A lysine on the helical face of the target is the landmark of this site, ringed by aspartates and close to a patch of phenylalanines. The target is a RelE/ParE family toxin from a type II toxin-antitoxin system of Runella, possibly just one domain, and the binder is a nanobody. All structures and effects described here are computed predictions, and real binding may differ.

Target: MAKARLTKEAREDLENIFFELSEYSDAYAKDWTDDFFHQMELLEKFPHLGKIVAKMQMKSLREILVGKYNVTYAVSEEDILVLAIRHSSLK

Starting nanobody: QVQLQESGGGLVQAGGSLRLSCAVSGIISSTYNMYWYRQAPGKQRELVAIIFKGDITLYADSAKGRFTISRDNTKNTVYLQMDNLKPEDTAVYYCNAYRNSRDYWGQGTQVTVSS

A model of the two together, with the target as the first chain:
């Protein structure tokens, strides 16, 4: 069973997103965050669920969508590392 | 019936410490994102700390470096360890559980920090 972890940078992204959303709606921020962690549980069961962004040997860089945010993560031998969380309108 | 019961508040001198407890019944707190909020007289209620499912934590700037949120799943209890307390920390502290638009609040516990 894979274990999902966040880098320091992804954790800062999560924090910034939560406080940004809560300026508009505390309930929405809580709902979005609840969905984010539900998606992390799904990735632990299905590490390859996200679409491939880049692939090398035994690793892949993948992406899922949570609300309007892209969650970029790396998969290596079923270990999952969340690298960034960015609004989907940013490239 | 869901109940969140805060305890551990009280009067403490500046520089002191308190540990708040939020005893949870009627739900399994580890399946919820758990929050501590506070409200000082005449001010809006503000977030202090969060412990998400999976034990990832976030803190408001006012709490960083001084407060620690944690949970004991065997006791279905969430804690807020507050160190190096300041008079500005004087407030009623509330425990909150949130999942799937289900929003449960405790009644609050008073923390008073004297100089």
């Amino acid at each position: 069973m894979a274990k999902a972890r966040l880098t320091k940078e992804a954790r800062e992204d999560l924090e910034n997103i939560f406080f940004e959303l809560s300026e508009y709606s505390d309930a929405y921020a809580k709902d979005w965050t609840d969905d984010f962690f539900h998606q992390m549980e799904l990735l632990e069961k299905f590490p390859h669920l996200g679409k491939i962004v880049a692939k090398m040997q035994m690793k892949s860089l993948r992406e899922i969508l949570v609300g309007k945010y892209n969650v970029t993560y790396a998969v290596s031998e079923e270990d999952i590392l969340v690298l960034a969380i960015r609004h989907s309108s940013l490239k | 019936q869901v109940q969140l019961q805060e305890s551990g508040g009280g009067l403490v001198q500046a520089g002191g410490s308190l540990r708040l407890s939020c005893a949870v019944s009627g739900i399994i707190s580890s399946t919820y994102n758990m929050y501590w909020y506070r409200q000082a007289p005449g001010k809006q209620r503000e977030l202090v700390a969060i412990i998400f499912k999976g034990d990832i934590t976030l803190y408001a700037d006012s709490a960083k470096g001084r407060f620690t949120i944690s949970r004991d799943n065997t006791k279905n209890t969430v804690y807020l360890q507050m160190d190096n307390l300041k008079p500005e920390d004087t407030a009623v502290y509330y425990c909150n559980a949130y999942r799937n638009s289900r929003d449960y609040w405790g009644q609050g516990t008073q923390v008073t920090v004297s100089s």

Numbering is sequential along each chain, not by an antibody scheme. Every mutation is in the binder and is made on the baseline, the best design so far.

The first design, Tyr98Gln, replaces a CDR3 tyrosine that lies against target Lys30 and Asp31 and hydrogen bonds to the latter. Against the baseline, it loses heavily on predicted affinity. The complex cannot be placed with confidence, so the new contacts are unknown, but glutamine probably lacks the ring's broad packing surface.

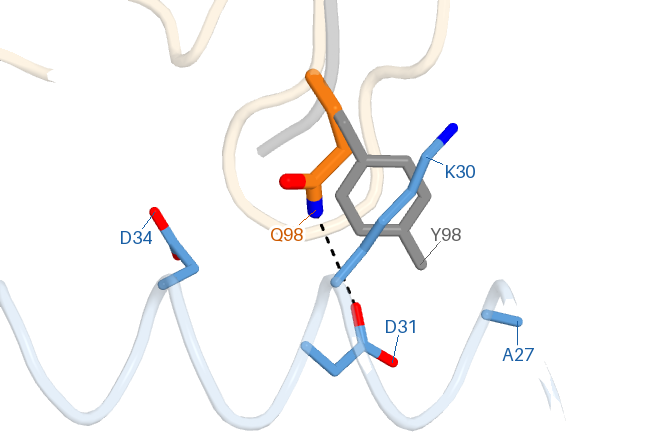
Tyr98Gln beside target Ala27, Lys30, Asp31 and Asp34, with the old side chain gray, the new one orange and target residues blue. Only one of the repeated predictions is pictured each time, with dashes for its possible hydrogen bonds; only those that persist from model to model count as bonds in the text.

Tyr35Gln changes a CDR1 residue that rests on target Phe18 and Lys30. Its predicted effect on binding is unfavorable. Glutamine only grazes these partners, suggesting that a flexible amide is a poor substitute for a ring between a phenyl group and a lysine's hydrocarbon stem.

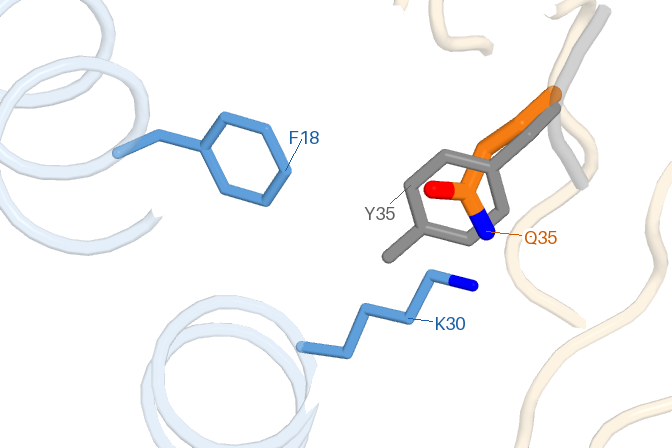
Tyr35Gln with target Phe18 and Lys30.

Tyr59Leu alters a CDR2 residue in marginal contact with target Glu15 and Phe19. The prediction is essentially no change from the baseline. Leucine is just as peripheral, which may be why, although binder Lys53 now touches target Phe37. Tyr59 stays.

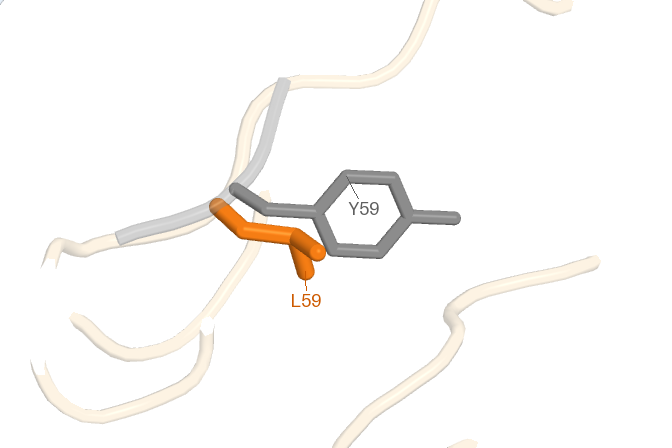
Tyr59Leu, with no target residue close enough to draw.

Leu58Phe enlarges a CDR2 side chain that leans on target Glu15. The target is expected to be bound better than by the baseline. The ring spreads across target Arg11, Leu14 and Glu15, while binder Phe52 gains contact with Phe18 and binder Lys53 with Phe37. It likely covers surface that leucine leaves open, and Phe58 enters the baseline.

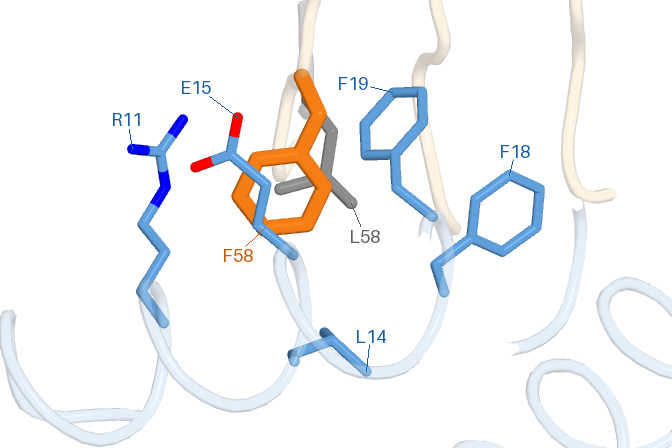
Leu58Phe with target Arg11, Leu14, Glu15, Phe18 and Phe19.

Asp55Trp concerns a CDR2 residue with no stable hold on the target. Predicted binding is diminished. Tryptophan finds no lasting partner either, and binder Phe52 loses target Phe18, so any cost is probably indirect.

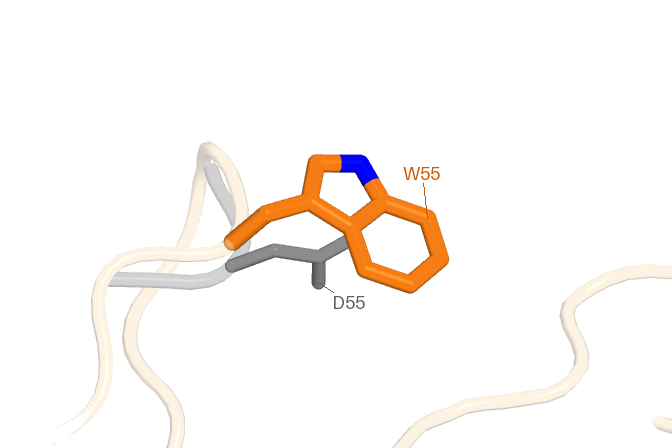
Asp55Trp, with no target residue within drawing range.

Ile56Leu swaps isomers at a CDR2 position touching target Leu6, Arg11 and Phe37. The variant loses to the baseline on predicted affinity. Leucine keeps only Arg11, binder Phe52 comes off target Leu14 and Phe18, and binder Ser101 loses a hydrogen bond to target Asp31. Isoleucine's branching near the backbone seems to matter for the fit.

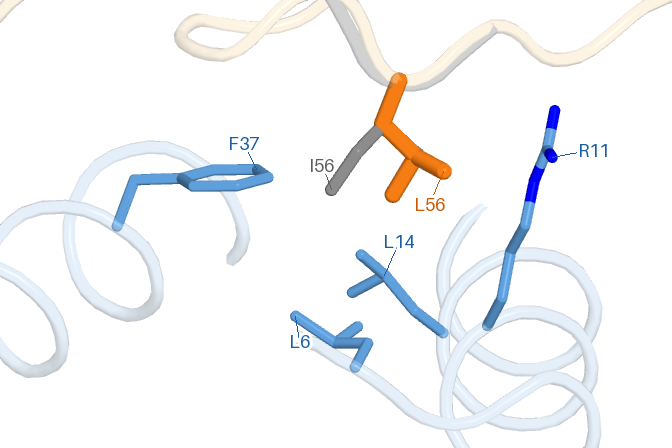
Ile56Leu with target Leu6, Arg11, Leu14 and Phe37.

Tyr35Ile puts an aliphatic residue in place of the ring on target Phe18 and Lys30. The computed effect on binding is strongly unfavorable. No reliable arrangement of the complex emerges, which suggests that hydrophobicity is not enough without tyrosine's reach and flat face.

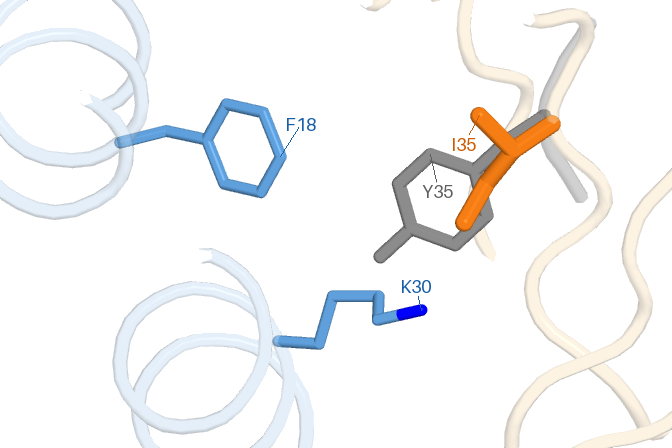
Tyr35Ile with target Phe18 and Lys30.

Phe52Glu replaces the CDR2 ring that sits among target Leu14, Phe18, Thr33 and Phe37. This is a large predicted regression from the baseline. The binding position becomes uncertain, plausibly because burying a carboxylate in this mostly nonpolar patch is costly.

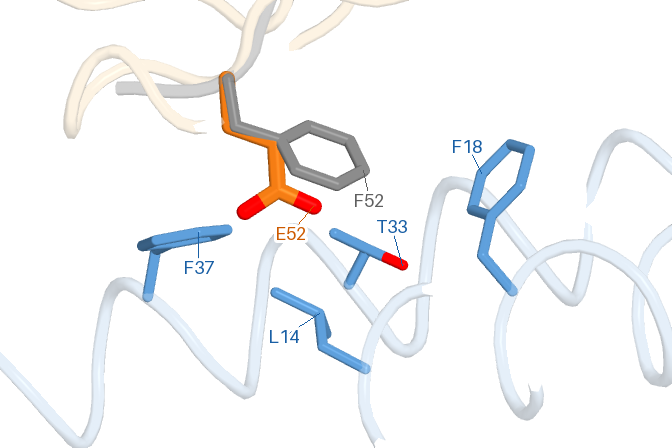
Phe52Glu, laid onto the earlier design's pose, with target Leu14, Phe18, Thr33 and Phe37.

Ile50Val shortens a CDR2 side chain in contact with target Phe18 and Phe19. The target is predicted to be held more tightly than by the baseline. Valine keeps Phe18 and binder Phe58 picks up Phe19, though binder Phe52 gives up target Leu14. The smaller residue may leave room for Phe58 to settle, and Val50 is carried forward.

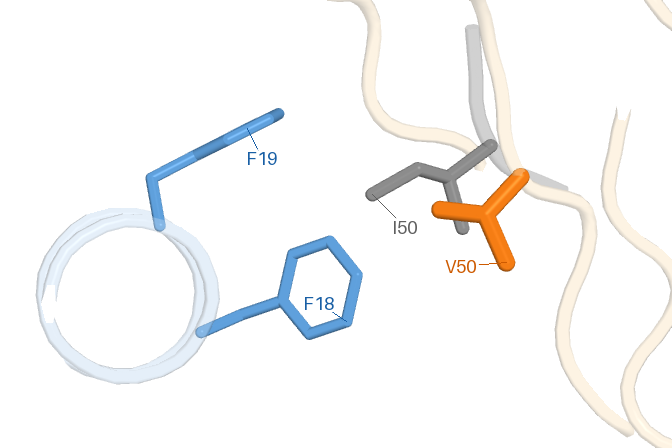
Ile50Val with target Phe18 and Phe19.

Asp55Trp is now made on the Val50 baseline, where the aspartate still has no steady partner. Predicted binding is largely unaffected. Tryptophan again fails to engage the target, but this time Phe52 keeps its contacts. Neither background shows a benefit from bulk here, and Asp55 stays.

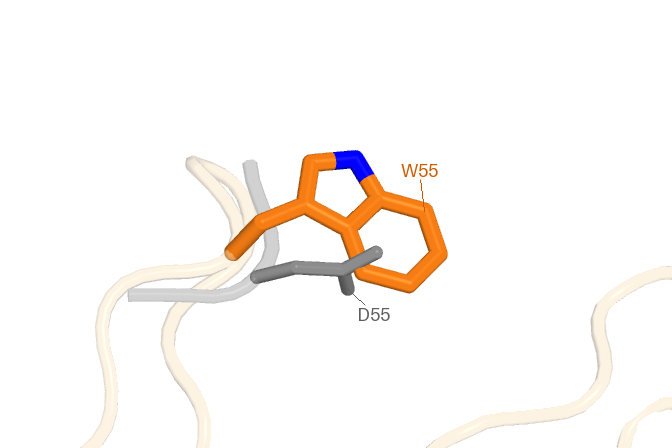
Asp55Trp on the Val50 baseline, with no target residue near enough to show.

Tyr98Phe removes the hydroxyl from a residue that now lies along target Lys30, Asp31 and Asp34 and hydrogen bonds to Asp31. It roughly ties with the baseline on predicted affinity. The packing survives without the hydrogen bond, implying that the ring does most of the work. Tyr98 is retained.

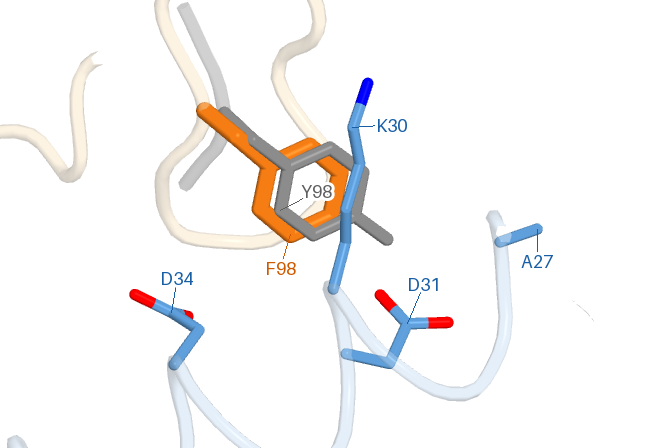
Tyr98Phe with target Ala27, Lys30, Asp31 and Asp34.

Tyr35Asn brings a short amide to the position that spans target Phe18 and Lys30. The expected effect on binding is highly unfavorable. Asparagine leaves Phe18 and hardly reaches Lys30. Binder Tyr37 also loses its packing on Lys30, Asp103 its salt bridge to that lysine, and Asn100 its backbone hydrogen bond to target Asp34.

New contacts from binder Asn33 to target Asp34, Phe58 to Phe18 and the Tyr59 backbone to Glu15 do not compensate. As with glutamine and isoleucine, the missing ring is the likely cause.

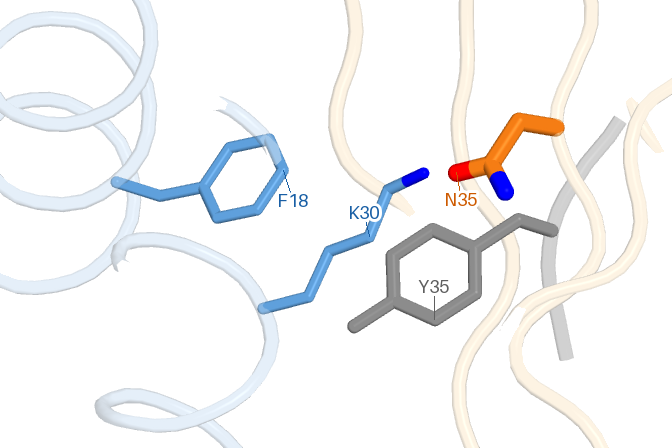
Tyr35Asn with target Phe18 and Lys30.

Phe52Leu changes the ring that currently touches target Phe18, Thr33 and Phe37. The prediction shows no real departure from the baseline. Leucine lets go of Phe18 but holds Thr33 and Phe37, so the position appears to need nonpolar bulk more than aromaticity. Phe52 remains.

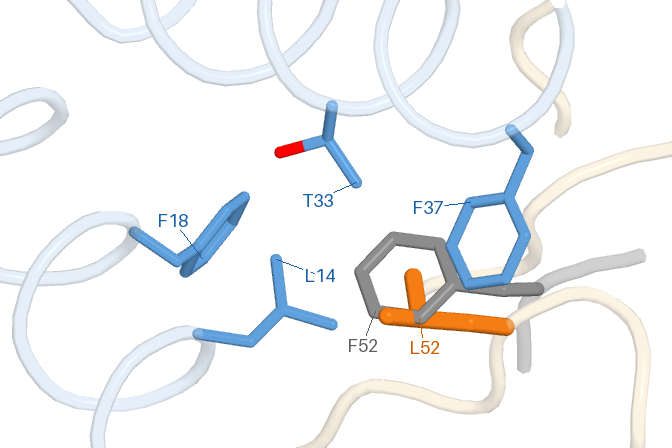
Phe52Leu with target Leu14, Phe18, Thr33 and Phe37.

Tyr98Asn shrinks the residue covering target Lys30, Asp31 and Asp34. The target is expected to be bound less well than by the baseline. Asparagine touches only Lys30, and binder Tyr37 loses its hydrogen bond to target Asp26, although binder Asn33 and Lys53 gain contacts with target Asp34 and Glu41, respectively. Lost ring packing would account for both amides at this position, but not for why glutamine's drop is larger.

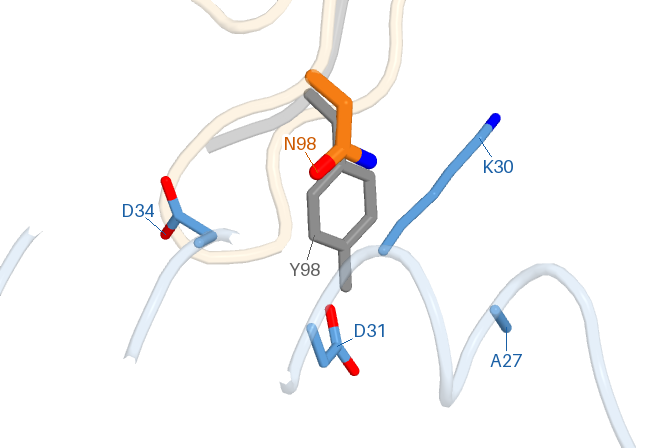
Tyr98Asn with target Ala27, Lys30, Asp31 and Asp34.

Ile56His substitutes a polar ring for the side chain nestled against target Leu6, Arg11 and Phe37. Predicted binding is sharply diminished. Histidine retains only Phe37 and, like leucine, misses Leu6. It probably has both the wrong shape and too much polarity for this spot.

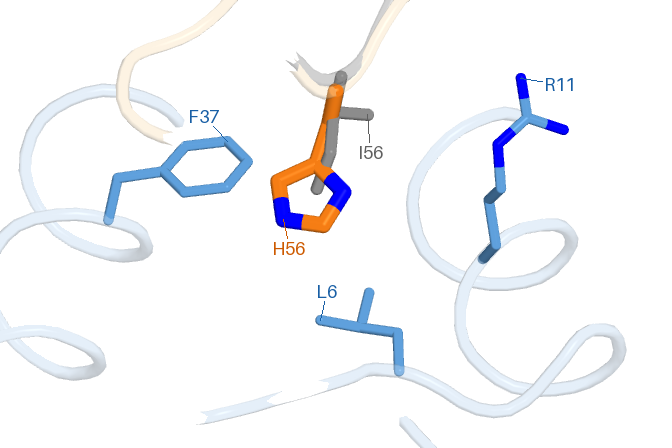
Ile56His with target Leu6, Arg11 and Phe37.

Arg99Lys exchanges basic residues at a CDR3 position that just brushes target Asp34. It is about level with the baseline on predicted affinity. Lysine keeps the charge and the same faint contact, so presumably little changes. Arg99 stays.

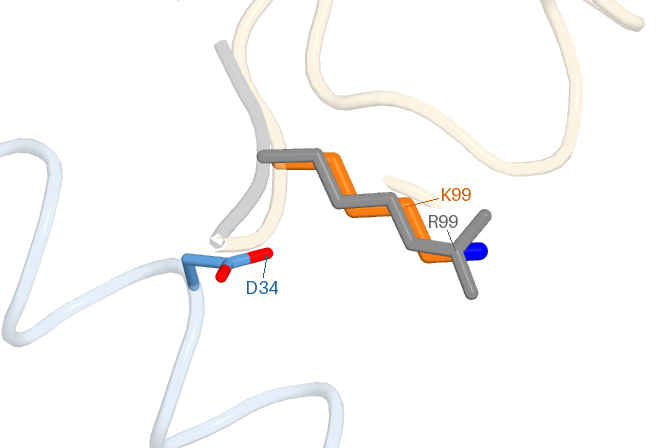
Arg99Lys with target Asp34.

Asn100Asp adds a negative charge to a CDR3 residue whose backbone hydrogen bonds to target Asp34. Its predicted effect on binding is favorable. The backbone bond persists, but the new carboxylate lies near Asp34, where like charges should repel, so the contacts do not explain the gain. Asp100 is kept.

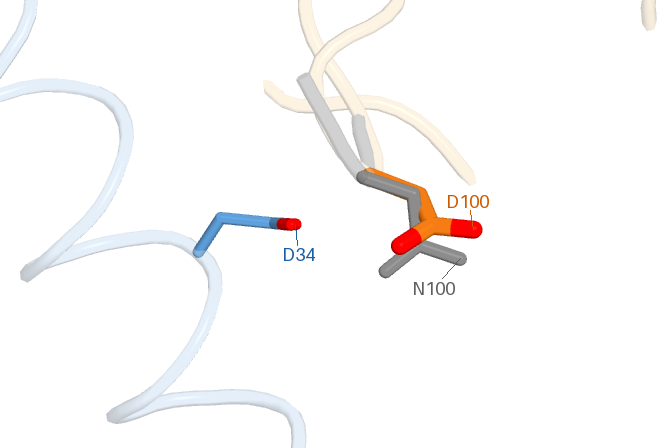
Asn100Asp with target Asp34.

The best design overall is Ile50Val/Leu58Phe/Asn100Asp. It is predicted to bind far better than the starting nanobody, with a confidently modelled interface.

Final nanobody: QVQLQESGGGLVQAGGSLRLSCAVSGIISSTYNMYWYRQAPGKQRELVAVIFKGDITFYADSAKGRFTISRDNTKNTVYLQMDNLKPEDTAVYYCNAYRDSRDYWGQGTQVTVSS

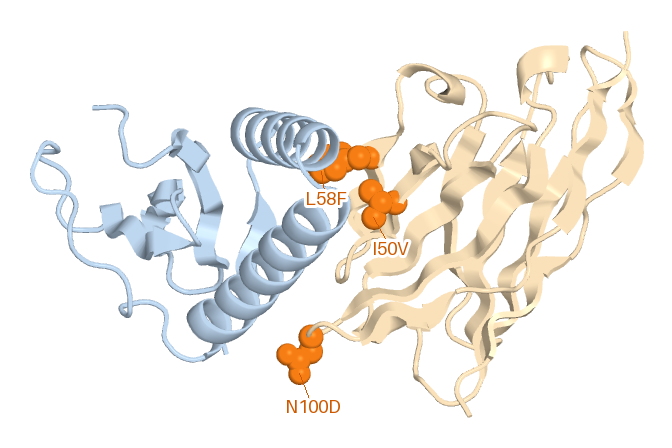
The whole final complex, with the target pale blue, the binder pale orange and side chains that differ from the start as orange spheres.

For this target, the predictions favor aromatic rings on the binder around Lys30: tyrosine at 35, spanning that lysine and target Phe18, and tyrosine or phenylalanine at 98. Over the target's hydrophobic patch, they favor phenylalanine or leucine at 52 and isoleucine at 56, both against Phe37. They also favor phenylalanine at 58 along the Arg11 to Phe19 stretch, with the smaller valine at 50.

Polar contacts complete the modelled interface. Binder Tyr37, Asn96 and Asp103 engage target Lys30, while binder Lys53 and Lys64 pair with target Glu41 and Glu15, though none of these binder residues is tested by mutation. Aspartate is preferred to asparagine at 100, for unclear reasons.

The predictions argue against giving up the ring at 35 or 98, putting an acid at 52, or replacing Ile56 with leucine or histidine. The mutations tried at the peripheral positions 55, 59 and 99 bring no expected gain.